# Side-chain substitutions in a minibinder against a Deinococcus universal stress protein

The site on this Deinococcus universal stress protein poses a problem of mixed chemistry. Its helices and loops present methionines and aliphatic side chains among polar residues, arginines and exposed backbone, so a binder must cover nonpolar surface without stranding the polar groups beside it. All structures and binding effects described here come from computational prediction, not from experiment.

Target sequence: MLNNDADQAAPQSYHRILVATGGAAHSQKAVERAIGLAQQFGAVLDVVVVVPTQRGVMASMAAGIPGSGEMEEQIAQSLHDVREAHLKAVVARAEQAGLNVYPHLRSAARAADVILDIAAETGADLIVLGRRHTTALSANLAGSVGLSVSRAALVDVLITH

Starting 63-residue minibinder: MTRLYRLTAIYPNPDDPDETIRIPLGEARLTADEVERLRRAAALYLNDYPGESRLEAIEVPDR

Structure prediction before any mutation:
């Protein structure tokens, strides 16, 4: 007799979840989802914030403006500080939810590369990302971080909307 | 007479929607044209800030 089948779908089990967030509203949903999944599976949570690298852009475009080099450095430092504060806030939320959580703050030109590298280093078996709104720029400039990660990842990727 | 400005960076606080983060960008005294060029340059790498991340210009006295 085969009642309700031994073909019970095996639950997906995650042991280590990585979430990437930049502090935008779309990444708040990714953070909330990742915390919930980590609680559900008893998984370790890695939180990644990437700070974009902007070496020399203002020196080039603002040549001759007094103090522009110092301003570029202050903008870069303030971006780093804002993103670091966000990372600490997300970690605090995850700790309050009872999770074992690890922060990662990185500066890079390509966020997808950093996300994939950290996922490999930590042994993450799920990557959670928010949907990144792009303006309708030329389709080849920004490249969605979610698309880039999904194409190259060797693990499950969840994109929240 | 030339009006001069100094700049402040304005970021939304992603973890407190009732708060903005304001970072003064030094003491340089800038013309309106210089402000606009700096805004354009900063936008090239601030454009992943949703909403209200920006440079705010505050008029300052001429010497």
């Amino acid at each position: 007799m085969l009642n309700n089948d031994a073909d019970q779908a095996a639950p997906q089990s995650y042991h280590r979840i990585l979430v990437a967030t930049g502090g935008a509203a779309h990444s708040q949903k990714a953070v909330e989802r990742a915390i919930g999944l980590a609680q559900q599976f008893g998984a370790v949570l890695d939180v990644v914030v990437v700070v974009p690298t902007q070496r020399g852009v203002m020196a080039s475009m603002a040549a001759g403006i007094p103090g522009s080099g110092e301003m570029e450095e202050q903008i870069a430092q303030s971006l780093h500080d804002v993103r670091e504060a966000h990372l600490k806030a997300v970690v605090a939320r995850a700790e309050q939810a009872g999770l074992n959580v690890y922060p990662h703050l990185r500066s890079a030109a390509r966020a997808a590369d950093v996300i994939l590298d950290i996922a490999a280093e930590t042994g993450a078996d799920l990557i959670v990302l928010g949907r990144r709104h792009t303006t309708a720029l030329s389709a080849n400039l920004a490249g969605s971080v979610g698309l880039s990660v999904s194409r190259a990842a060797l693990v499950d990727v969840l994109i929240t909307h | 007479m030339t009006r001069l400005y100094r700049l402040t960076a304005i970021y939304p606080n992603p973890d407190d929607p009732d708060e903005t983060i304001r970072i003064p960008l030094g003491e340089a005294r800038l013309t309106a044209d210089e402000v606009e060029r700096l805004r354009r340059a900063a936008a090239l790498y601030l454009n992943d800030y949703p909403g209200e991340s920006r440079l705010e210009a505050i008029e300052v006295p001429d010497r």

Each round makes one mutation in the binder that is the running best at that point.

## 1. D48->P

With D48->P in place, the binder is predicted to match the running best. D48, in a binder loop, forms salt bridges with target R83 and R132, whereas proline keeps no stable contact. These ion pairs may contribute little net energy, as is common when charges compete with water. The starting design remains the running best.

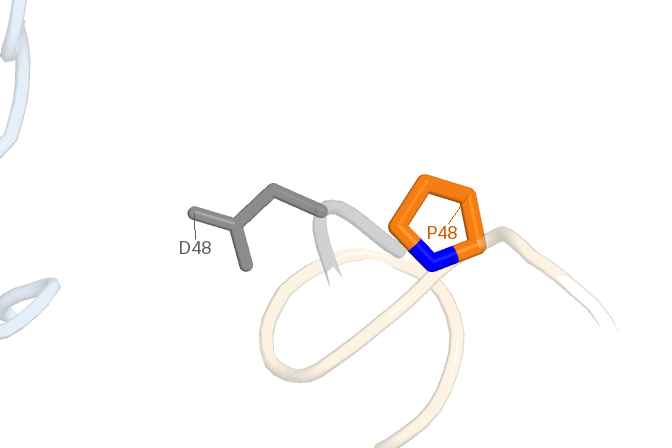
Close-up of D48->P with the old binder laid onto the new pose, old side chain in gray and new in orange; target residues, blue in close-ups, are too distant to be drawn here. Here and below, any dashes link polar atoms that lie close in one sampled model; the description keeps to bonds found in a majority of the models.

## 2. P14->L

The binder with P14->L is a stronger predicted hit than the running best. In this binder loop, both residues rest against target G23 and H86 and make a backbone hydrogen bond to target Q28. The unchanged contacts do not explain the gain, although a longer, more flexible side chain may fit the surface better. L14 is carried forward.

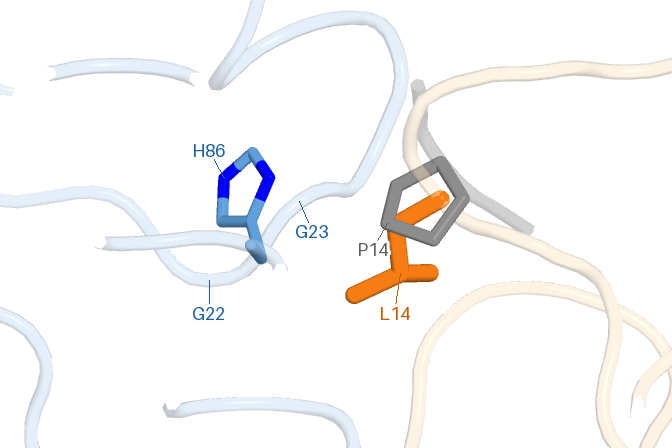
P14->L beside target G22, G23 and H86.

## 3. I21->A

For the I21->A variant, the predicted affinity declines sharply. I21, on the binder's second strand, lies against target V82, which alanine cannot hold in steady contact. Binder D15 also loses target A89, and the backbone hydrogen bond from binder G26 to target Q74 disappears. The pairing of two branched nonpolar side chains probably steadies this edge of the interface, and I21 stays.

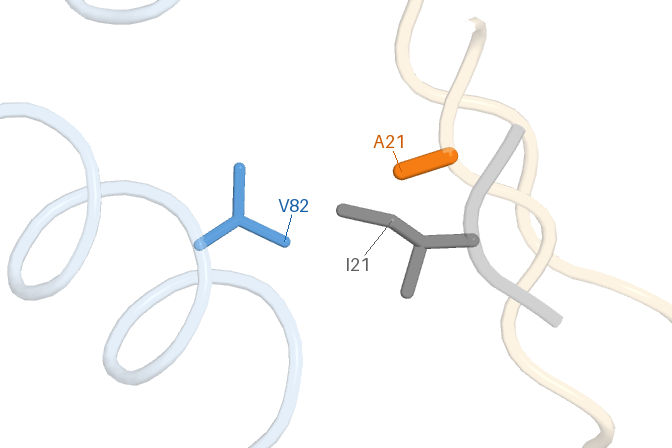
I21->A with target V82.

## 4. R37->E

In silico, R37->E should greatly lower affinity for the target. From the binder's helix, R37 hydrogen-bonds to the backbone of target A63 and lies along target I65. Glutamate only grazes target M61 and I65, and the binder shifts, exchanging several contacts elsewhere. Arginine can donate a hydrogen bond to a backbone carbonyl and a carboxylate cannot, which plausibly accounts for the loss. R37 is retained.

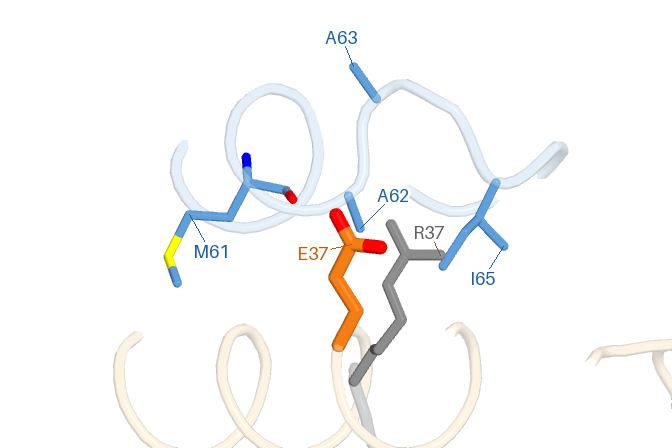
R37->E with target M61, A62, A63 and I65.

## 5. E34->R

The complex formed by the target and the binder bearing E34->R is likely far looser than with the running best. E34, about a helical turn from binder R37, touches target I65. The arginine variant cannot be placed reliably on the target, so its contacts are unknown. Repulsion between R34 and R37 is conceivable but unproven, and the mutation is dropped.

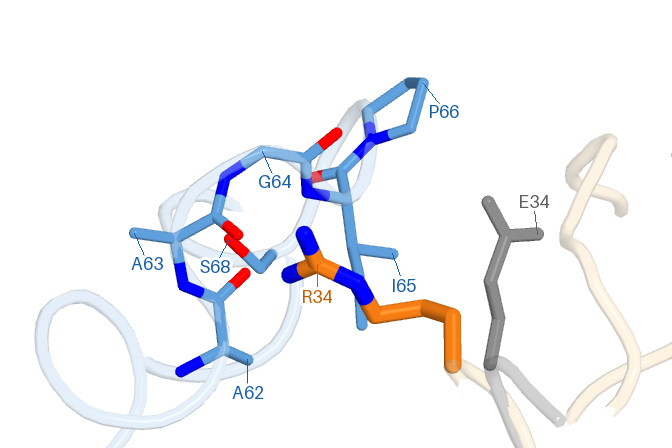
E34->R, laid onto the earlier design's pose, with target A62, A63, G64, I65, P66 and S68.

## 6. E34->L

If we introduce E34->L, what we expect to see is much looser binding. Leucine might seem a natural partner for target I65, yet again no dependable binding mode emerges. Since a positive and a neutral replacement both fare badly, the carboxylate itself may matter, perhaps by positioning binder R37. The contact with I65 does not explain this sensitivity. E34 stays.

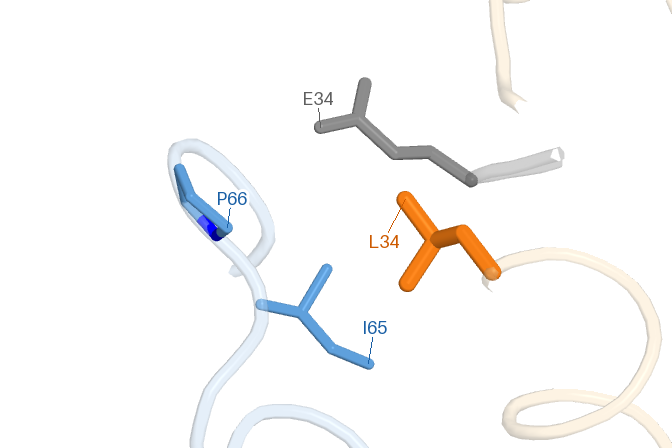
E34->L with target I65 and P66.

## 7. Y11->F

With Y11->F in place, the binder is predicted to underperform the running best by a wide margin. Y11, on the binder's first strand, hydrogen-bonds to target S78 and sits against S78 and L79. Phenylalanine keeps the packing and reaches target V82, but lacks the hydroxyl. Hydrogen bonds from binder G26 to target Q74 and from binder Y45 to target E72 also vanish. The hydroxyl appears to anchor the ring in a way that nonpolar contact cannot replace, and Y11 is kept.

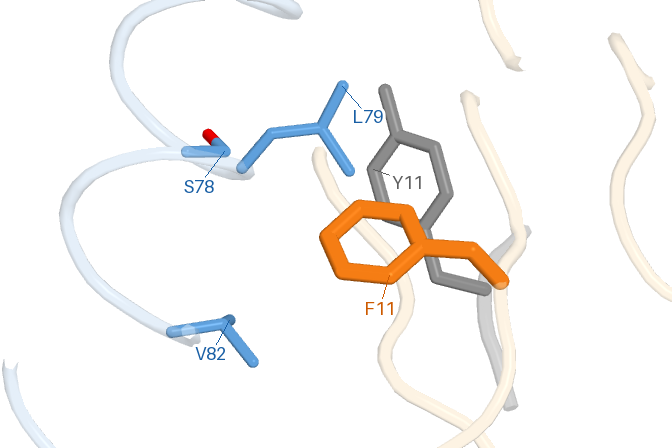
Y11->F, with the old binder laid onto the new pose, beside target S78, L79 and V82.

## 8. Y45->N

The binder with Y45->N is a much weaker predicted hit than the running best. Y45, late in the binder's helix, spans target Q54, M58 and E72 and hydrogen-bonds to E72. With asparagine, the prediction does not settle on a credible complex. A short amide probably cannot cover the surface that the ring does, so Y45 is retained.

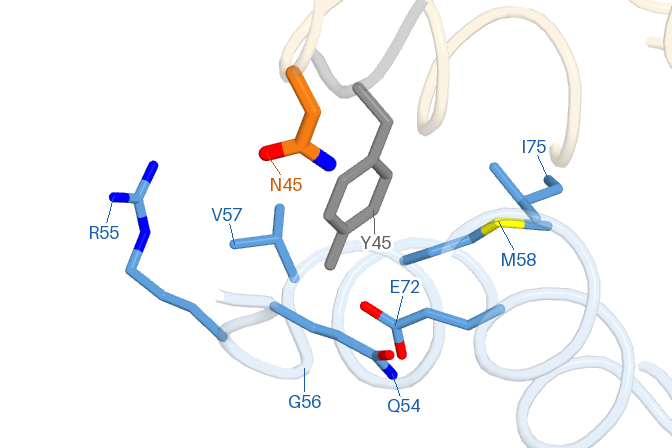
Y45->N, laid onto the earlier design's pose, with target Q54, R55, G56, V57, M58, E72 and I75.

## 9. L30->F

For the L30->F variant, the predicted affinity holds steady. L30, on the binder's second strand, only brushes target I65, P66 and M71, while phenylalanine settles against I65, G67 and M71. However, binder L44 loses target V57, and binder Y45 loses both its packing and its hydrogen bond with target E72. The local gain may be offset by these losses. The running best is unchanged.

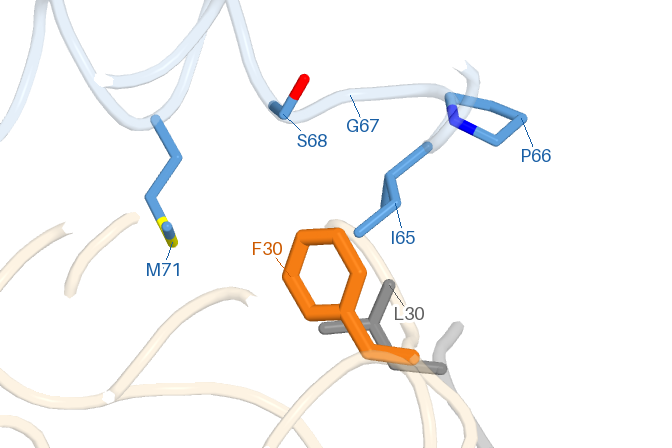
L30->F with target I65, P66, G67, S68 and M71.

## 10. L7->F

In silico, L7->F should raise affinity for the target. L7, on the binder's first strand, scarcely reaches target M71. The larger ring makes full contact, and aromatic faces generally pair well with methionine. Binder Y11 also gains hydrogen bonds to the backbone of target I75 and L79, and binder L14 reaches target G22. Better seating of the first strand seems to outweigh contacts lost with target V57, Q74 and A89. F7 joins L14 in the running best.

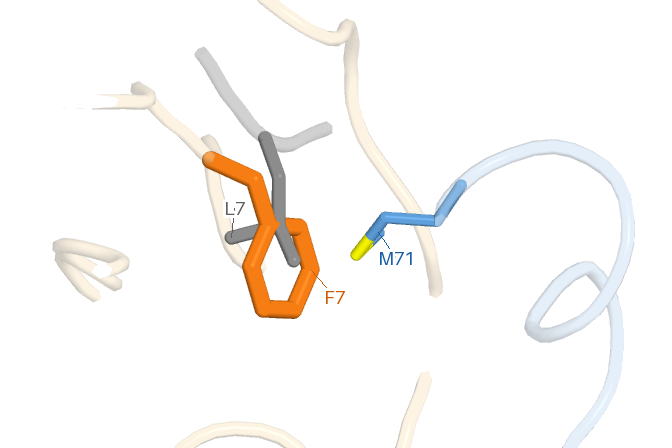
L7->F with target M71.

## 11. L14->P

The complex formed by the target and the binder bearing L14->P is likely looser than with the running best. In the presence of F7, binder L14 covers target G22, A24 and H86. The restored proline touches G23 and H86 and keeps the backbone bond to target Q28, but binder Y11 loses its bond to the backbone of target L79. The result agrees with round 2 and suggests that leucine fits this target loop better with or without F7. L14 stays.

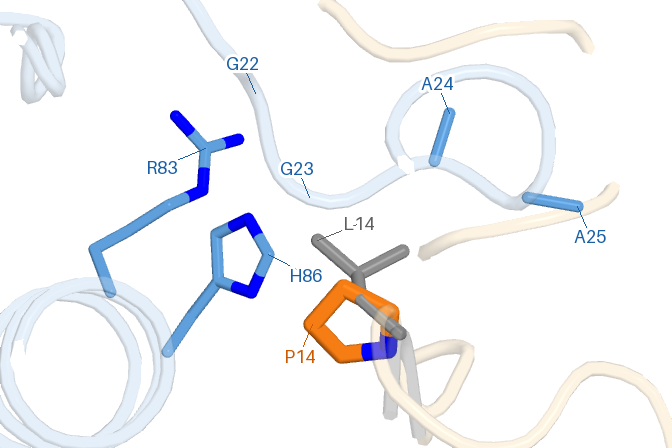
L14->P with target G22, G23, A24, A25, R83 and H86.

## 12. L25->A

If we introduce L25->A, what we expect to see is far looser binding. L25, on the binder's second strand, rests on target Q74 and I75, whereas alanine makes only glancing contact with target M71 and Q74. Binder Y11 loses its hydrogen bonds to target S78 and L79, and new contacts with target M58 and Q74 do not appear to compensate. The leucine's bulk probably holds the sheet in register with the target helix, and it is retained.

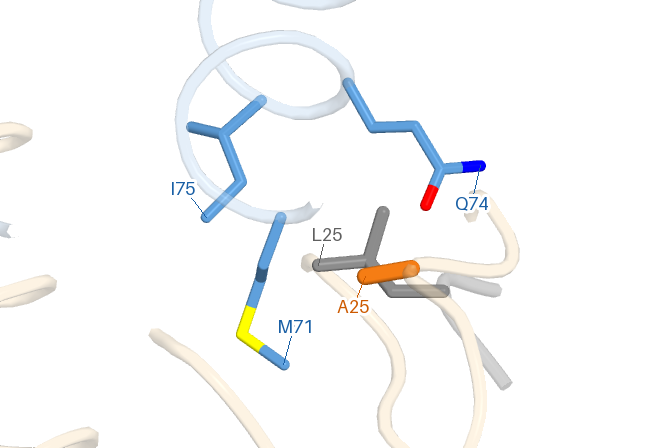
L25->A with target M71, Q74 and I75.

## 13. Y45->G

With Y45->G in place, the binder is predicted to underperform the running best. Y45 now lies against target Q54, I75 and A76. Glycine offers only a main-chain hydrogen bond to the backbone of target R55, and the binder moves, with its Y11 leaving target S78 to bond with target Q54. The decline is milder than with asparagine, though the parent designs differ. Both results point to a need for the large ring, and Y45 stays.

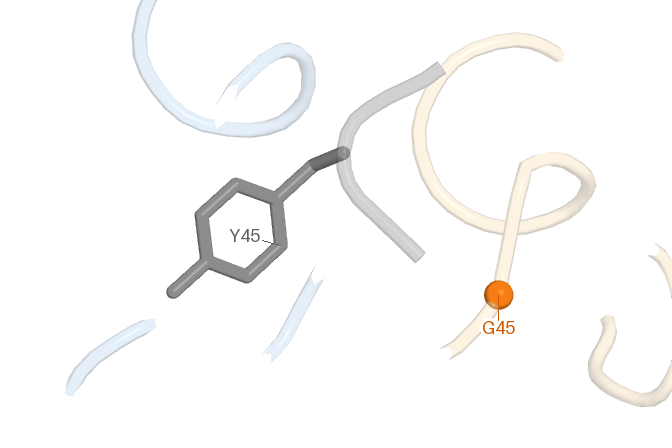
Y45->G with the old binder laid onto the new pose; no target residue is near enough to be drawn.

## 14. Y11->W

The binder with Y11->W is a far weaker predicted hit than the running best. Tryptophan lies across target I75, S78, L79 and V82, but makes none of tyrosine's hydrogen bonds to S78 or to the backbone of I75 and L79. Binder L46 also loses target I75. As with phenylalanine, an aromatic surface seems insufficient without a suitably placed hydroxyl. Y11 is kept.

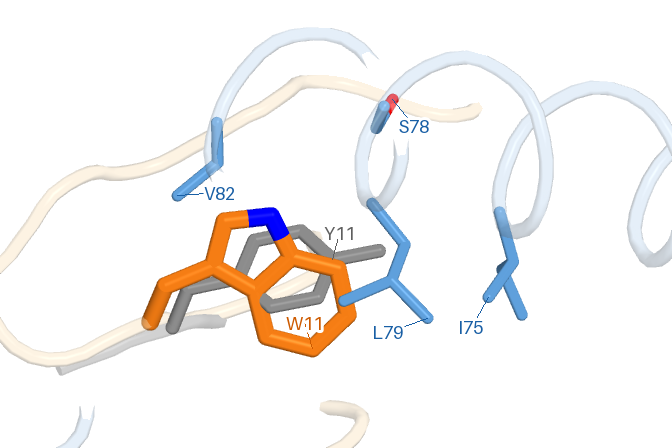
Y11->W with target I75, S78, L79 and V82.

## 15. L30->Y

For the L30->Y variant, the predicted affinity improves. Binder L30 now contacts target I65 and P66. Tyrosine keeps I65 and adds a hydrogen bond to the backbone of P66. Binder A42 gains target M58, while binder D48 gives up its salt bridge to target R83, consistent with the minor role suggested by round 1. The hydroxyl may explain why tyrosine helps where phenylalanine does not, but round 9 lacks F7, so the comparison is imperfect. Y30 is carried forward.

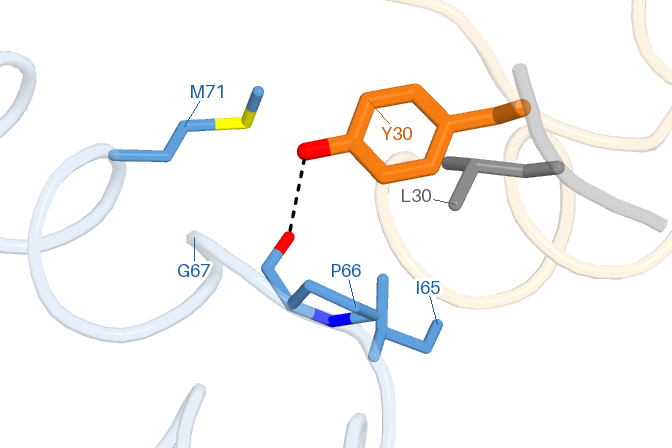
L30->Y with target I65, P66, G67 and M71.

## 16. L46->A

In silico, L46->A should lower affinity for the target. L46, in the binder's helix, meets target I75, while alanine only skims target P52 and L79. Binder Y11 loses its bond to the backbone of target L79, binder L14 its bond to target Q28, and binder A42 its contact with target M58. Removing nonpolar bulk here probably loosens the fit more widely, and L46 is retained.

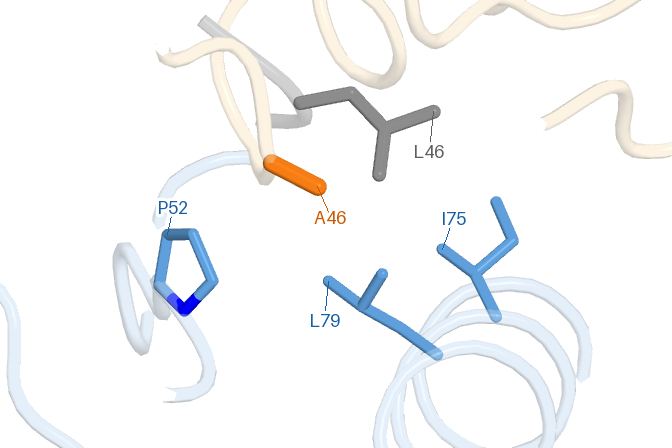
L46->A with target P52, I75 and L79.

## The best design and what the target favors

The best design overall combines P14->L, L7->F and L30->Y. It is predicted to bind far better than the starting design, through a confidently modelled interface.

Final sequence: MTRLYRFTAIYPNLDDPDETIRIPLGEARYTADEVERLRRAAALYLNDYPGESRLEAIEVPDR

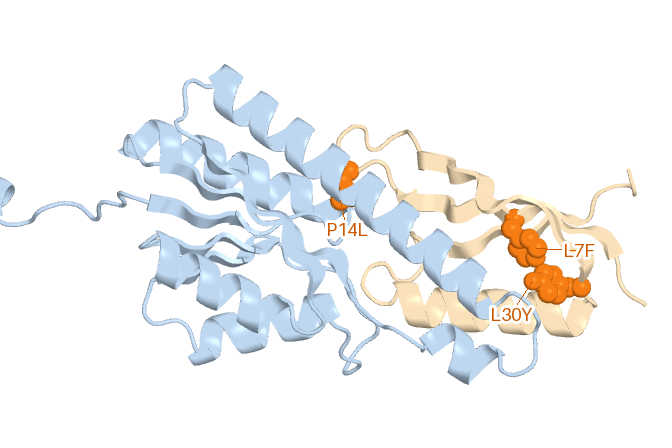
The final complex, with the target in pale blue, the binder in pale orange and the side chains that differ from the start as orange spheres.

The predictions favor substantial nonpolar side chains along the target helix from M71 to H86: binder F7 against M71, L25 beside Q74, L46 against I75, I21 against V82, and L14 between H86 and the nearby glycine-containing loop. They also favor tyrosine at three binder positions. Y11 combines packing with hydrogen bonds around target S78, Y30 reaches the backbone of target P66, and Y45 spreads its ring over target Q54, E72, I75 and A76. At the target loop around A63 and I65, the preferred binder residues are R37, as a hydrogen-bond donor, and its neighbor E34, whose role is less clear.

On the binder, the predictions argue against alanine at 21, 25 or 46, small residues at 45, proline at 14, rings without the hydroxyl at 11, charge reversal at 37, and arginine or leucine at 34. The salt bridges from binder D48 appear dispensable. Overall, the modelled site rewards filled nonpolar contacts held in place by well-aimed hydrogen bonds, often to the target's backbone.